Notes on a two-helix minibinder for the ABM domain-containing protein

An arginine stands near the middle of this site, on a helix of the target, with its positive charge available to whatever a binder places opposite. A second arginine lies further along the helical part of the surface, and close by are a valine and glycine patch, a proline-rich loop and two strand residues. The target is an ABM domain-containing protein; ABM domains are small folds best known from antibiotic biosynthesis monooxygenases. The binder is a 78-residue minibinder that meets the site with two helices.

Target sequence: MITEIATLRIDSAKSAEFEAAVAAAATYFKADAGCHGMSLEKVIEDPGVYNLRVLWETVEAHTVGFRGSDNFQQWRALAGPFFIEPPKVVHCETVGNYF
Starting binder sequence: SIDERFKNRIKQIIQNIKNFIEKIEEKLKELEEAIKKGSSKEEIEKIANEIKNLIWDIAMDMSDIILAIKQYLRELNQ

This is the structural model for those sequences.
């Protein structure tokens, strides 16, 4: 299991619409066999910035499997119109669960 | 083997890039048709934004190739 962290920048005036679009898109992540979790975090210090956290079986489940799928196209159709910068993506492995 | 996993990962990322390029070609034809028809500014901007997002998707896939190379080199050094 690895965690994708995608940093997304949008117009903060459209936060409610964006959050609704991401919620509607969750079904396309859930339908992907390599995806095991999805959440959206709003950055308190910069309200136009969000972190999308997605739990994948492997990096390739995200970068090859999901990104090559029709489910990805549906996600992008809902969320893509809100992006004002390219998404910035990293993949992380858990080194510890402390409590 | 790690060599075969690496080769397959690169091939699949390249295939995804090719698919995004095909979508861009389709959208460029839509844009050309919209301009020829005298479509509204809003319609033209919508198509342009879709092309922009596809370009961003390609850029991300190119970065994933670099990530795959770095991971492969780390595995060879273990």
């Amino acid at each position: 299991m690895i965690t994708e962290i995608a940093t997304l920048r949008i117009d903060s005036a459209k936060s409610a619409e964006f959050e609704a679009a991401v919620a509607a898109a969750a079904t396309y992540f859930k339908a992907d066999a390599g995806c095991h979790g999805m959440s959206l975090e709003k950055v308190i210090e910069d309200p136009g910035v969000y972190n999308l956290r997605v739990l994948w079986e492997t990096v390739e489940a995200h970068t090859v499997g999901f990104r090559g799928s029709d489910n990805f196209q549906q996600w992008r159709a809902l969320a893509g119109p809100f992006f004002i910068e390219p998404p910035k993506v990293v993949h992380c492995e858990t080194v510890g669960n402390y409590f | 083997s790690i060599d075969e996993r690496f080769k397959n990962r690169i091939k699949q990322i390249i295939q995804n890039i090719k698919n995004f390029i095909e979508k861009i070609e389709e959208k460029l034809k839509e844009l050309e048709e919209a301009i020829k028809k005298g479509s509204s500014k809003e319609e033209i901007e919508k198509i342009a934004n879709e092309i922009k997002n596809l370009i961003w998707d390609i850029a991300m896939d190119m970065s994933d190739i670099i990530l795959a190379i770095k991971q492969y080199l780390r595995e060879l050094n273990q």

The central arginine is target Arg67, and the second is target Arg76. In the starting model, binder Asp57 and Asp61 on helix 2 face these arginines, while binder Trp56 lies against the loop at target Phe83, Glu85 and Pro86. On helix 1, binder Arg9 pairs with target Glu60, binder Asn16 bonds to the backbone of target Val64, and binder Phe20 rests on target Phe72. The structures and the effects on binding described here are all computed, the latter from a structure prediction model's scoring of the interface; nothing has been measured. Each trial is compared with the reference, meaning the best-scoring design up to that point.

Trial 1 makes the substitution p.Lys23Gln on helix 1. It is predicted to stabilize the complex, and it becomes the reference. Binder Lys23 lies against target Gln73, whereas Gln23 only grazes it. Elsewhere, binder Asp64 picks up a hydrogen bond to target Thr63. The local contact shrinks, so it does not account for the gain; one possible reason is that a neutral side chain is easier to place than a positive one on a surface that already carries arginines.

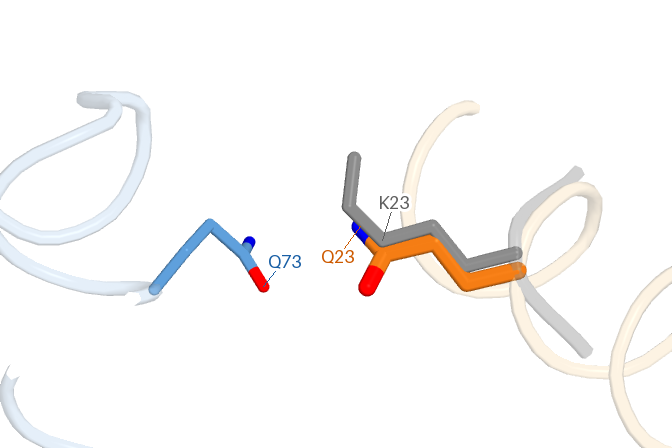
Close-up of p.Lys23Gln with target Gln73, the old side chain in gray, the new one in orange and the target residue in blue. These views use one predicted model apiece and draw its polar contacts as dashes; the text follows the consensus of the predictions, so the two can differ.

Trial 2 takes p.Asp64Glu, near the C-terminal end of the helix 2 interface. In silico it scores level with the reference, which stays as it was. Binder Asp64 both touches target Thr63 and hydrogen-bonds to it; Glu64 keeps the touch and loses the bond. The two side chains carry the same charge and differ by one methylene, which probably explains why so little changes.

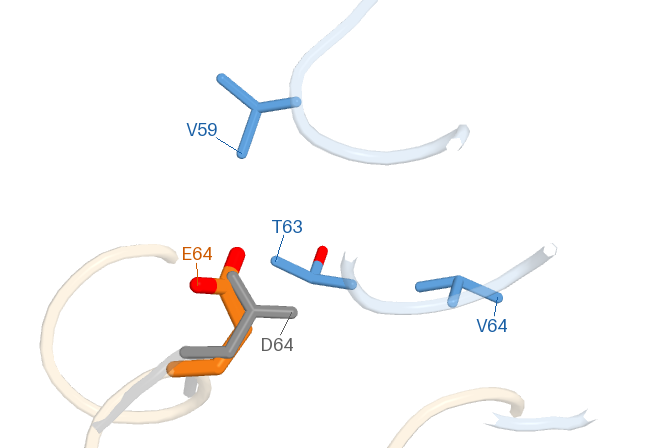
Close-up of p.Asp64Glu with target Val59, Thr63 and Val64.

Trial 3 replaces the large aromatic on helix 2 with a smaller one, p.Trp56Phe. It underperforms the reference in silico by a wide margin and is not kept. Binder Trp56 covers target Phe83, Glu85, Pro86 and Pro87, while Phe56 has no reliably predicted position against the target at all. Since phenylalanine is still aromatic, the likelier problem is its smaller size, which leaves less surface to cover the loop.

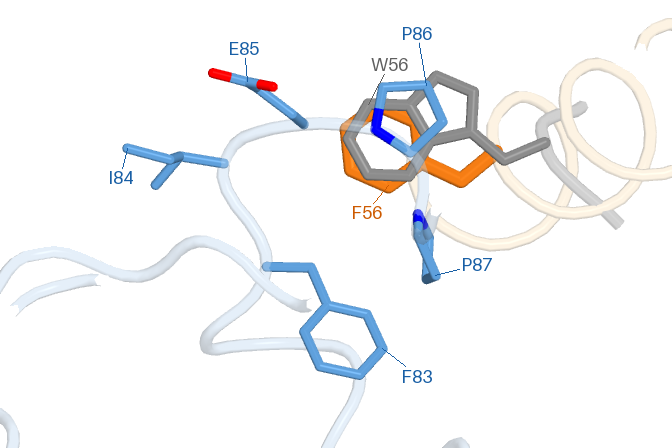
Close-up of p.Trp56Phe with target Phe83, Ile84, Glu85, Pro86 and Pro87.

Trial 4 combines p.Asn16Gly on helix 1 with p.Asp57Trp on helix 2. The pair is predicted to destabilize the complex strongly, and the reference is unchanged. Before the change, the side chain of binder Asn16 bonds to the backbone of target Val64. Binder Asp57 forms salt bridges with target Arg67 and Arg76, touches target Phe72, and also bonds to Arg67 through its own backbone. Neither replacement settles into a trustworthy position. Tryptophan cannot supply the negative charge that faces the two arginines, but with both positions altered the loss cannot be assigned to either.

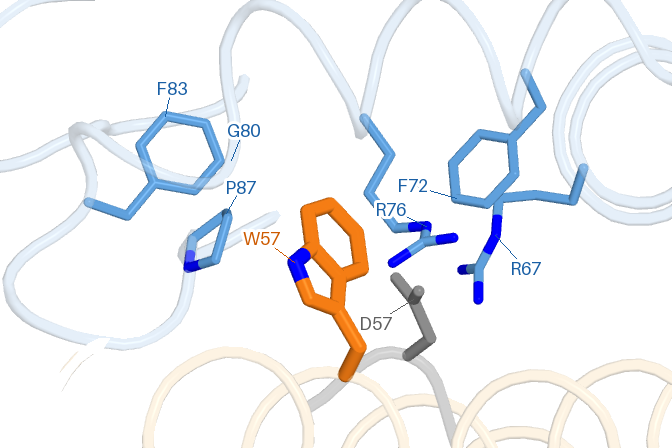
Close-up of p.Asp57Trp with target Arg67, Phe72, Arg76, Gly80, Phe83 and Pro87.

Trial 5 is p.Met60Gln, in the middle of helix 2. This substitution outperforms the reference in silico and is carried forward. Residue 60 touches target Arg67 and Val89 both before and after. Away from the site of change, binder Arg5 gains a salt bridge with target Glu60, and the bond from binder Asp64 to target Thr63 disappears. With the direct partners unchanged, polarity is the plausible difference: an amide should be more at ease than a thioether beside a charged arginine.

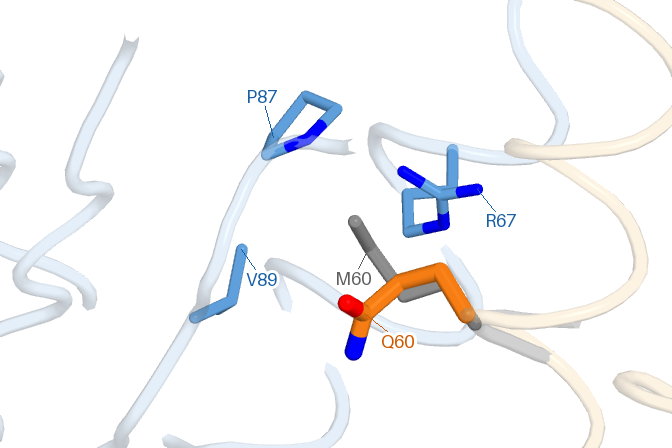
Close-up of p.Met60Gln with target Arg67, Pro87 and Val89.

Trial 6 pairs p.Asp57Asn with p.Leu67Lys, both on helix 2. Together they score below the reference, which stands. Binder Asn57 keeps the backbone bond to target Arg67 and the contact with target Phe72, but a hydrogen bond to target Arg76 takes the place of the salt bridges to both arginines. Binder Leu67 rests on target His91; Lys67 instead bonds to the backbone of target Val89. Loss of the negative charge at 57 may well contribute, though the trial does not separate it from the change at 67.

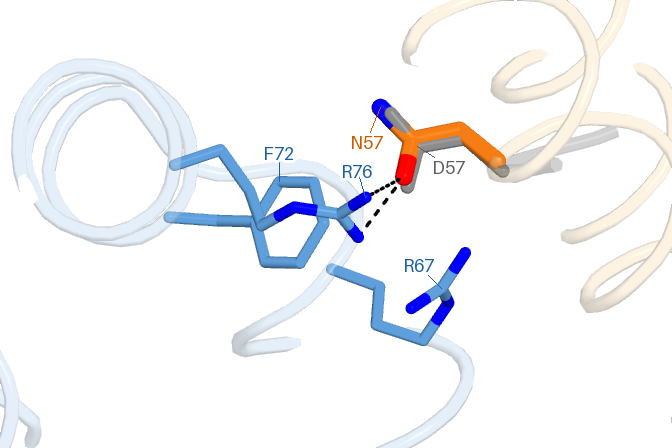
Close-up of p.Asp57Asn with target Arg67, Phe72 and Arg76.

Trial 7 brings p.Ile13Phe on helix 1 together with p.Asp64Glu. The complex is predicted to be heavily destabilized, and the reference remains. Binder Ile13 makes only marginal contact with target Thr63 and Val64, while Phe13 presses against both; residue 64 touches target Thr63 in either form. More contact with a much poorer result means the contacts do not explain the outcome. Because p.Asp64Glu alone was neutral in an earlier reference, suspicion falls on the bulkier Phe13, without proof.

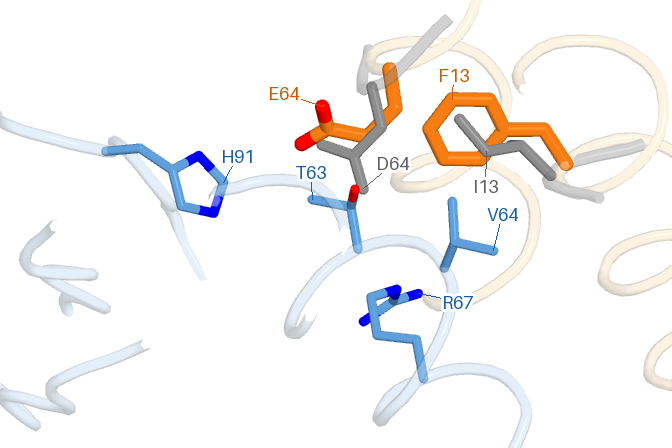
Close-up of p.Ile13Phe and p.Asp64Glu with target Thr63, Val64, Arg67 and His91.

Trial 8 returns to position 60 with p.Gln60Tyr. It is predicted to destabilize the complex and is dropped. Tyr60 still touches target Arg67 and Val89, as Gln60 does. Binder Lys52 gains a bond to the backbone of target Phe83 and binder Asn53 a contact with target Arg76, while the salt bridge between binder Arg5 and target Glu60 is lost. The likely drawback is bulk, as the larger ring finds no additional partner of its own.

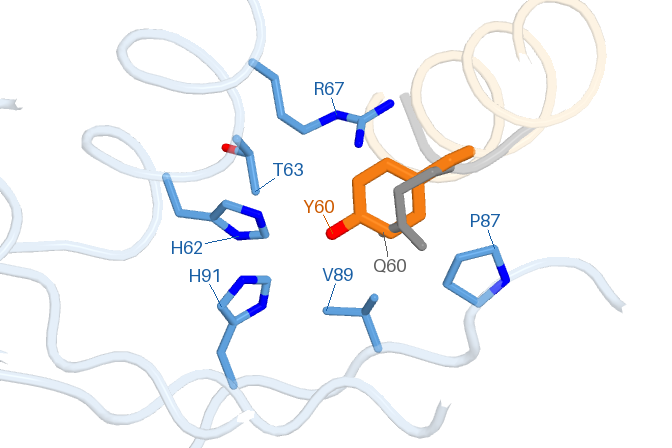
Close-up of p.Gln60Tyr with target His62, Thr63, Arg67, Pro87, Val89 and His91.

Trial 9 tests position 57 on its own with p.Asp57Lys. The result falls far below the reference, which is retained. Binder Asp57 holds target Arg67 and Arg76 through salt bridges, bonds to Arg67 through its backbone and touches target Phe72; Lys57 has no dependable placement. Charge offers a simple explanation, since a lysine facing two arginines should repel where the aspartate attracts.

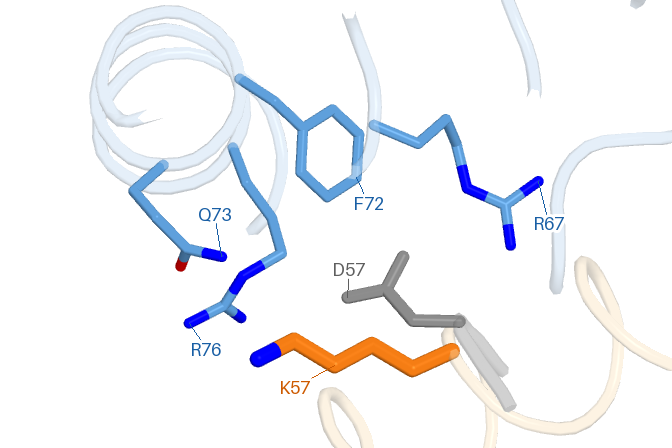
Close-up of p.Asp57Lys with target Arg67, Phe72, Gln73 and Arg76.

Trial 10 is p.Leu54Lys, on helix 2. It makes next to no predicted difference, and the reference stays in place. Binder Leu54 has no lasting contact with the target, and Lys54 merely brushes target Gln73. The salt bridge between binder Arg9 and target Glu60 drops out of the model. A side chain with so little to do at the interface probably leaves little to win or lose.

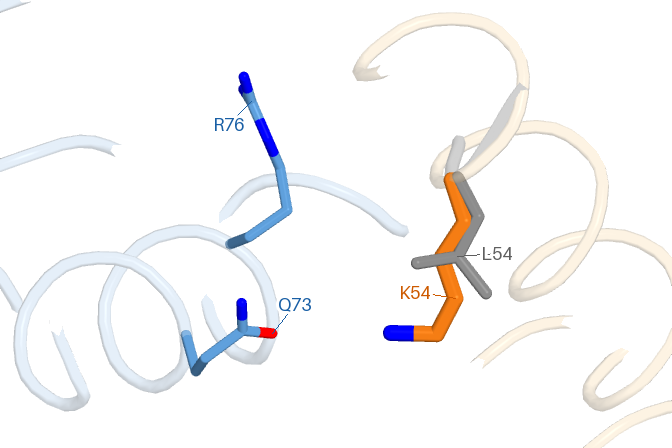
Close-up of p.Leu54Lys with target Gln73 and Arg76.

Trial 11 joins p.Asn16Ile on helix 1 to p.Gln71Met near the end of helix 2. The double substitution is predicted to stabilize the complex and becomes the reference. Binder Asn16 bonds through its side chain to the backbone of target Val64; Ile16 gives that up and nestles against target Val64 and Gly68. Binder Gln71 scarcely meets target Val59, whereas Met71 covers it. The salt bridge from binder Arg5 to target Glu60 is lost. Both changes put a greasy side chain against a valine, a sensible match, but their shares of the gain are unknown.

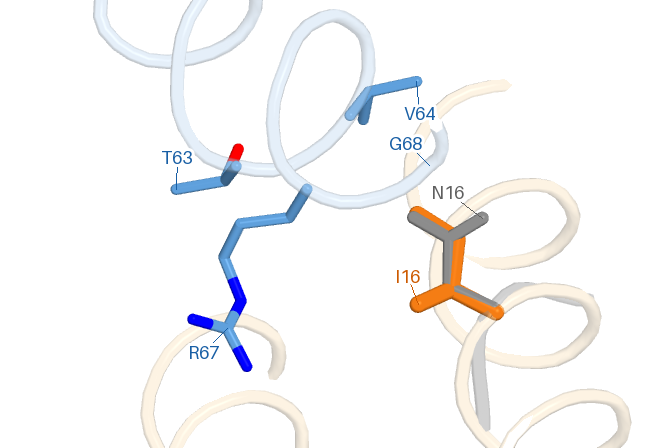
Close-up of p.Asn16Ile with target Thr63, Val64, Arg67 and Gly68.

Trial 12 sets p.Arg9Tyr on helix 1 alongside p.Leu67Ser on helix 2. The pair scores about even with the reference, which is kept. Binder Arg9 touches target Glu60 and forms a salt bridge with it; Tyr9 touches target Glu60 and Val64 and hydrogen-bonds to target Thr63. Binder Leu67 covers target Val59 and His91, but the small, polar Ser67 has no stable contact. Other contacts fade too, including that of binder Met71 with target Val59. A gain at 9 may be offsetting a loss at 67, though this trial cannot show it.

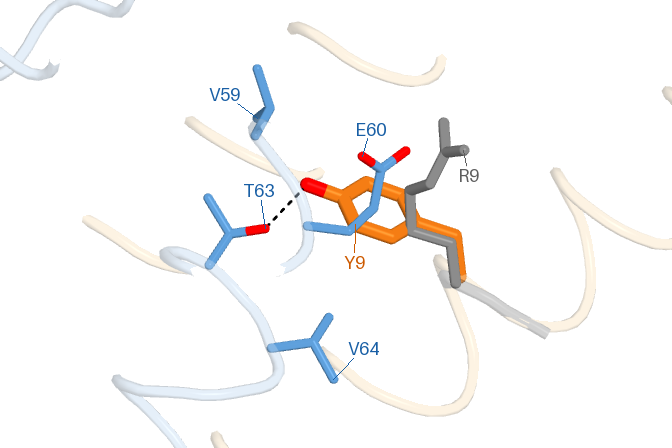
Close-up of p.Arg9Tyr with target Val59, Glu60, Thr63 and Val64.

Trial 13 examines position 71 alone, with p.Met71Phe. It underperforms the reference in silico and goes no further. Both side chains rest on target Val59, so the listed contacts do not distinguish them. Phenylalanine is more rigid than methionine, and that may make it a poorer fit here.

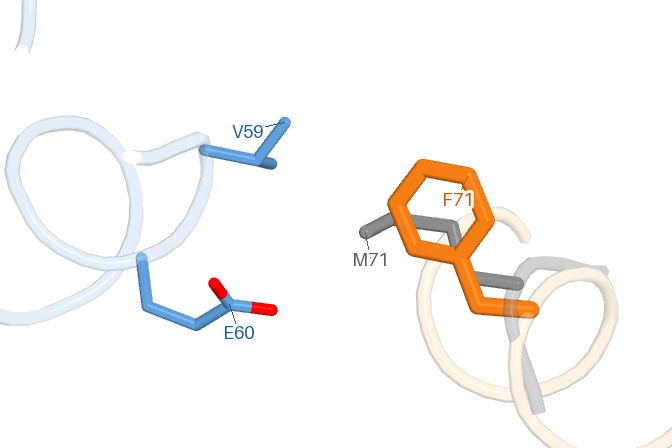
Close-up of p.Met71Phe with target Val59 and Glu60.

Trial 14 puts an aliphatic side chain at position 56, p.Trp56Leu. The predicted destabilization is large, and the reference holds. Binder Trp56 spans target Phe83, Ile84, Glu85 and Pro86; Leu56 reaches only Pro86. Binder Asn53 also loses its contact with target Gly80 and its bond to that residue's backbone. Leucine is greasy but much smaller than tryptophan, so lost coverage is the probable cause.

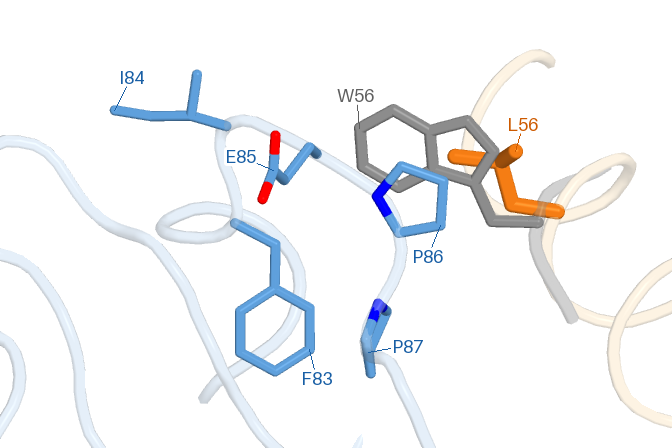
Close-up of p.Trp56Leu with target Phe83, Ile84, Glu85, Pro86 and Pro87.

Trial 15 couples p.Arg9Thr on helix 1 with p.Asp61Ser on helix 2. The combination outperforms the reference in silico and replaces it. Binder Arg9 has a salt bridge with target Glu60, while Thr9 just skims target Glu60 and Val64. Binder Asp61 forms a salt bridge with target Arg67; Ser61 makes a hydrogen bond to it instead. Binder Leu54 now rests on target Arg76, and binder Asp57 no longer has its salt bridge with Arg67. On paper the interface gives up charge pairs, so the contacts do not explain the improvement, nor can it be divided between the two positions.

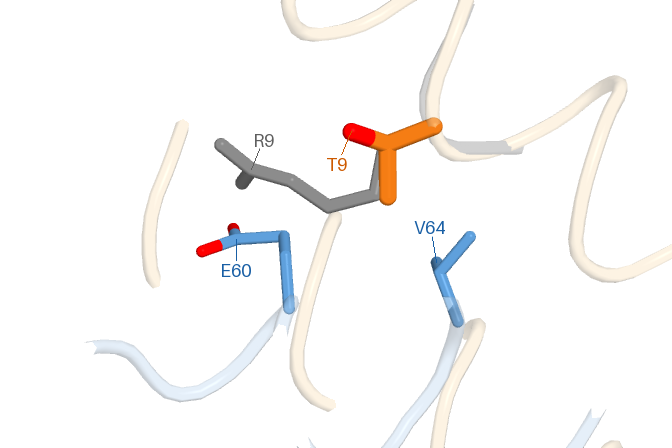
Close-up of p.Arg9Thr with target Glu60 and Val64.

Trial 16 introduces two tyrosines, p.Ile16Tyr and p.Gln60Tyr. Their predicted effect is strongly destabilizing, and the reference is left as it was. Tyr16 retains the contacts of Ile16 with target Val64, Arg67 and Gly68 and adds a bond to the backbone of Val64. Tyr60 leaves target Arg67 and Val89 for Pro87, touching it and bonding to its backbone. Three hydrogen bonds vanish: binder Gln23 to target Arg76, and binder Asp57 (through its backbone) and Ser61 to target Arg67. Bulk at 60 is again a fair suspect, as p.Gln60Tyr alone also scored lower, but the part played by Tyr16 is unresolved.

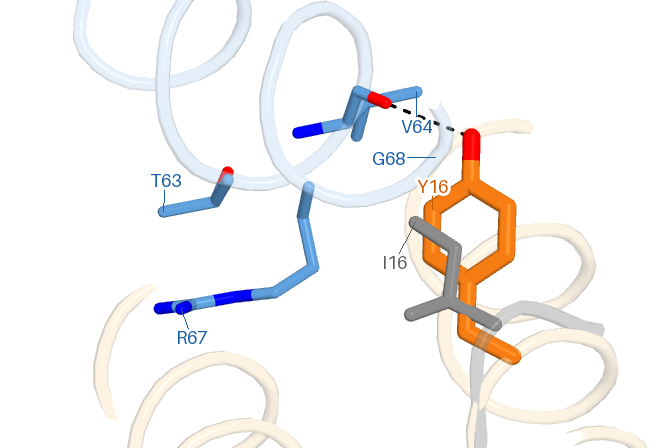
Close-up of p.Ile16Tyr with target Thr63, Val64, Arg67 and Gly68.

The best design is therefore the one from trial 15. It differs from the start by p.Arg9Thr, p.Asn16Ile, p.Lys23Gln, p.Met60Gln, p.Asp61Ser and p.Gln71Met, and is predicted to be far better than the starting binder.

Best binder sequence: SIDERFKNTIKQIIQIIKNFIEQIEEKLKELEEAIKKGSSKEEIEKIANEIKNLIWDIAQSMSDIILAIKMYLRELNQ

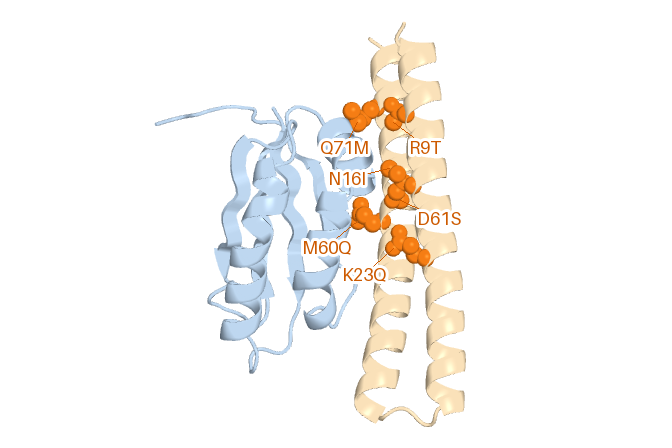
The whole final complex, with the target in pale blue, the binder in pale orange and the side chains that differ from the start as orange spheres.

The predictions favor a binder that treats this target as three neighboring surfaces. The loop from target Phe83 to Pro86 wants a large aromatic, and binder position 56 is the clearest case: tryptophan serves, while phenylalanine and leucine each cost a great deal. The arginine pair wants a negative charge at binder position 57. Lysine there is strongly disfavored, and asparagine and tryptophan also did poorly, though each came with a second substitution. Next to it, position 60 favors glutamine over methionine, and tyrosine is best avoided.

The patch around target Val59, Val64 and Gly68 appears to want greasy side chains of moderate size. Isoleucine at 16 and methionine at 71 improved the prediction together; at 71, phenylalanine is worse than methionine. Phenylalanine at 13 and tyrosine at 16 are doubtful, having failed only in company. Position 23 favors glutamine over lysine, and position 64 accepts aspartate or glutamate. Threonine at 9 with serine at 61 is favored as a pair, a reminder that more salt bridges need not mean a better predicted interface.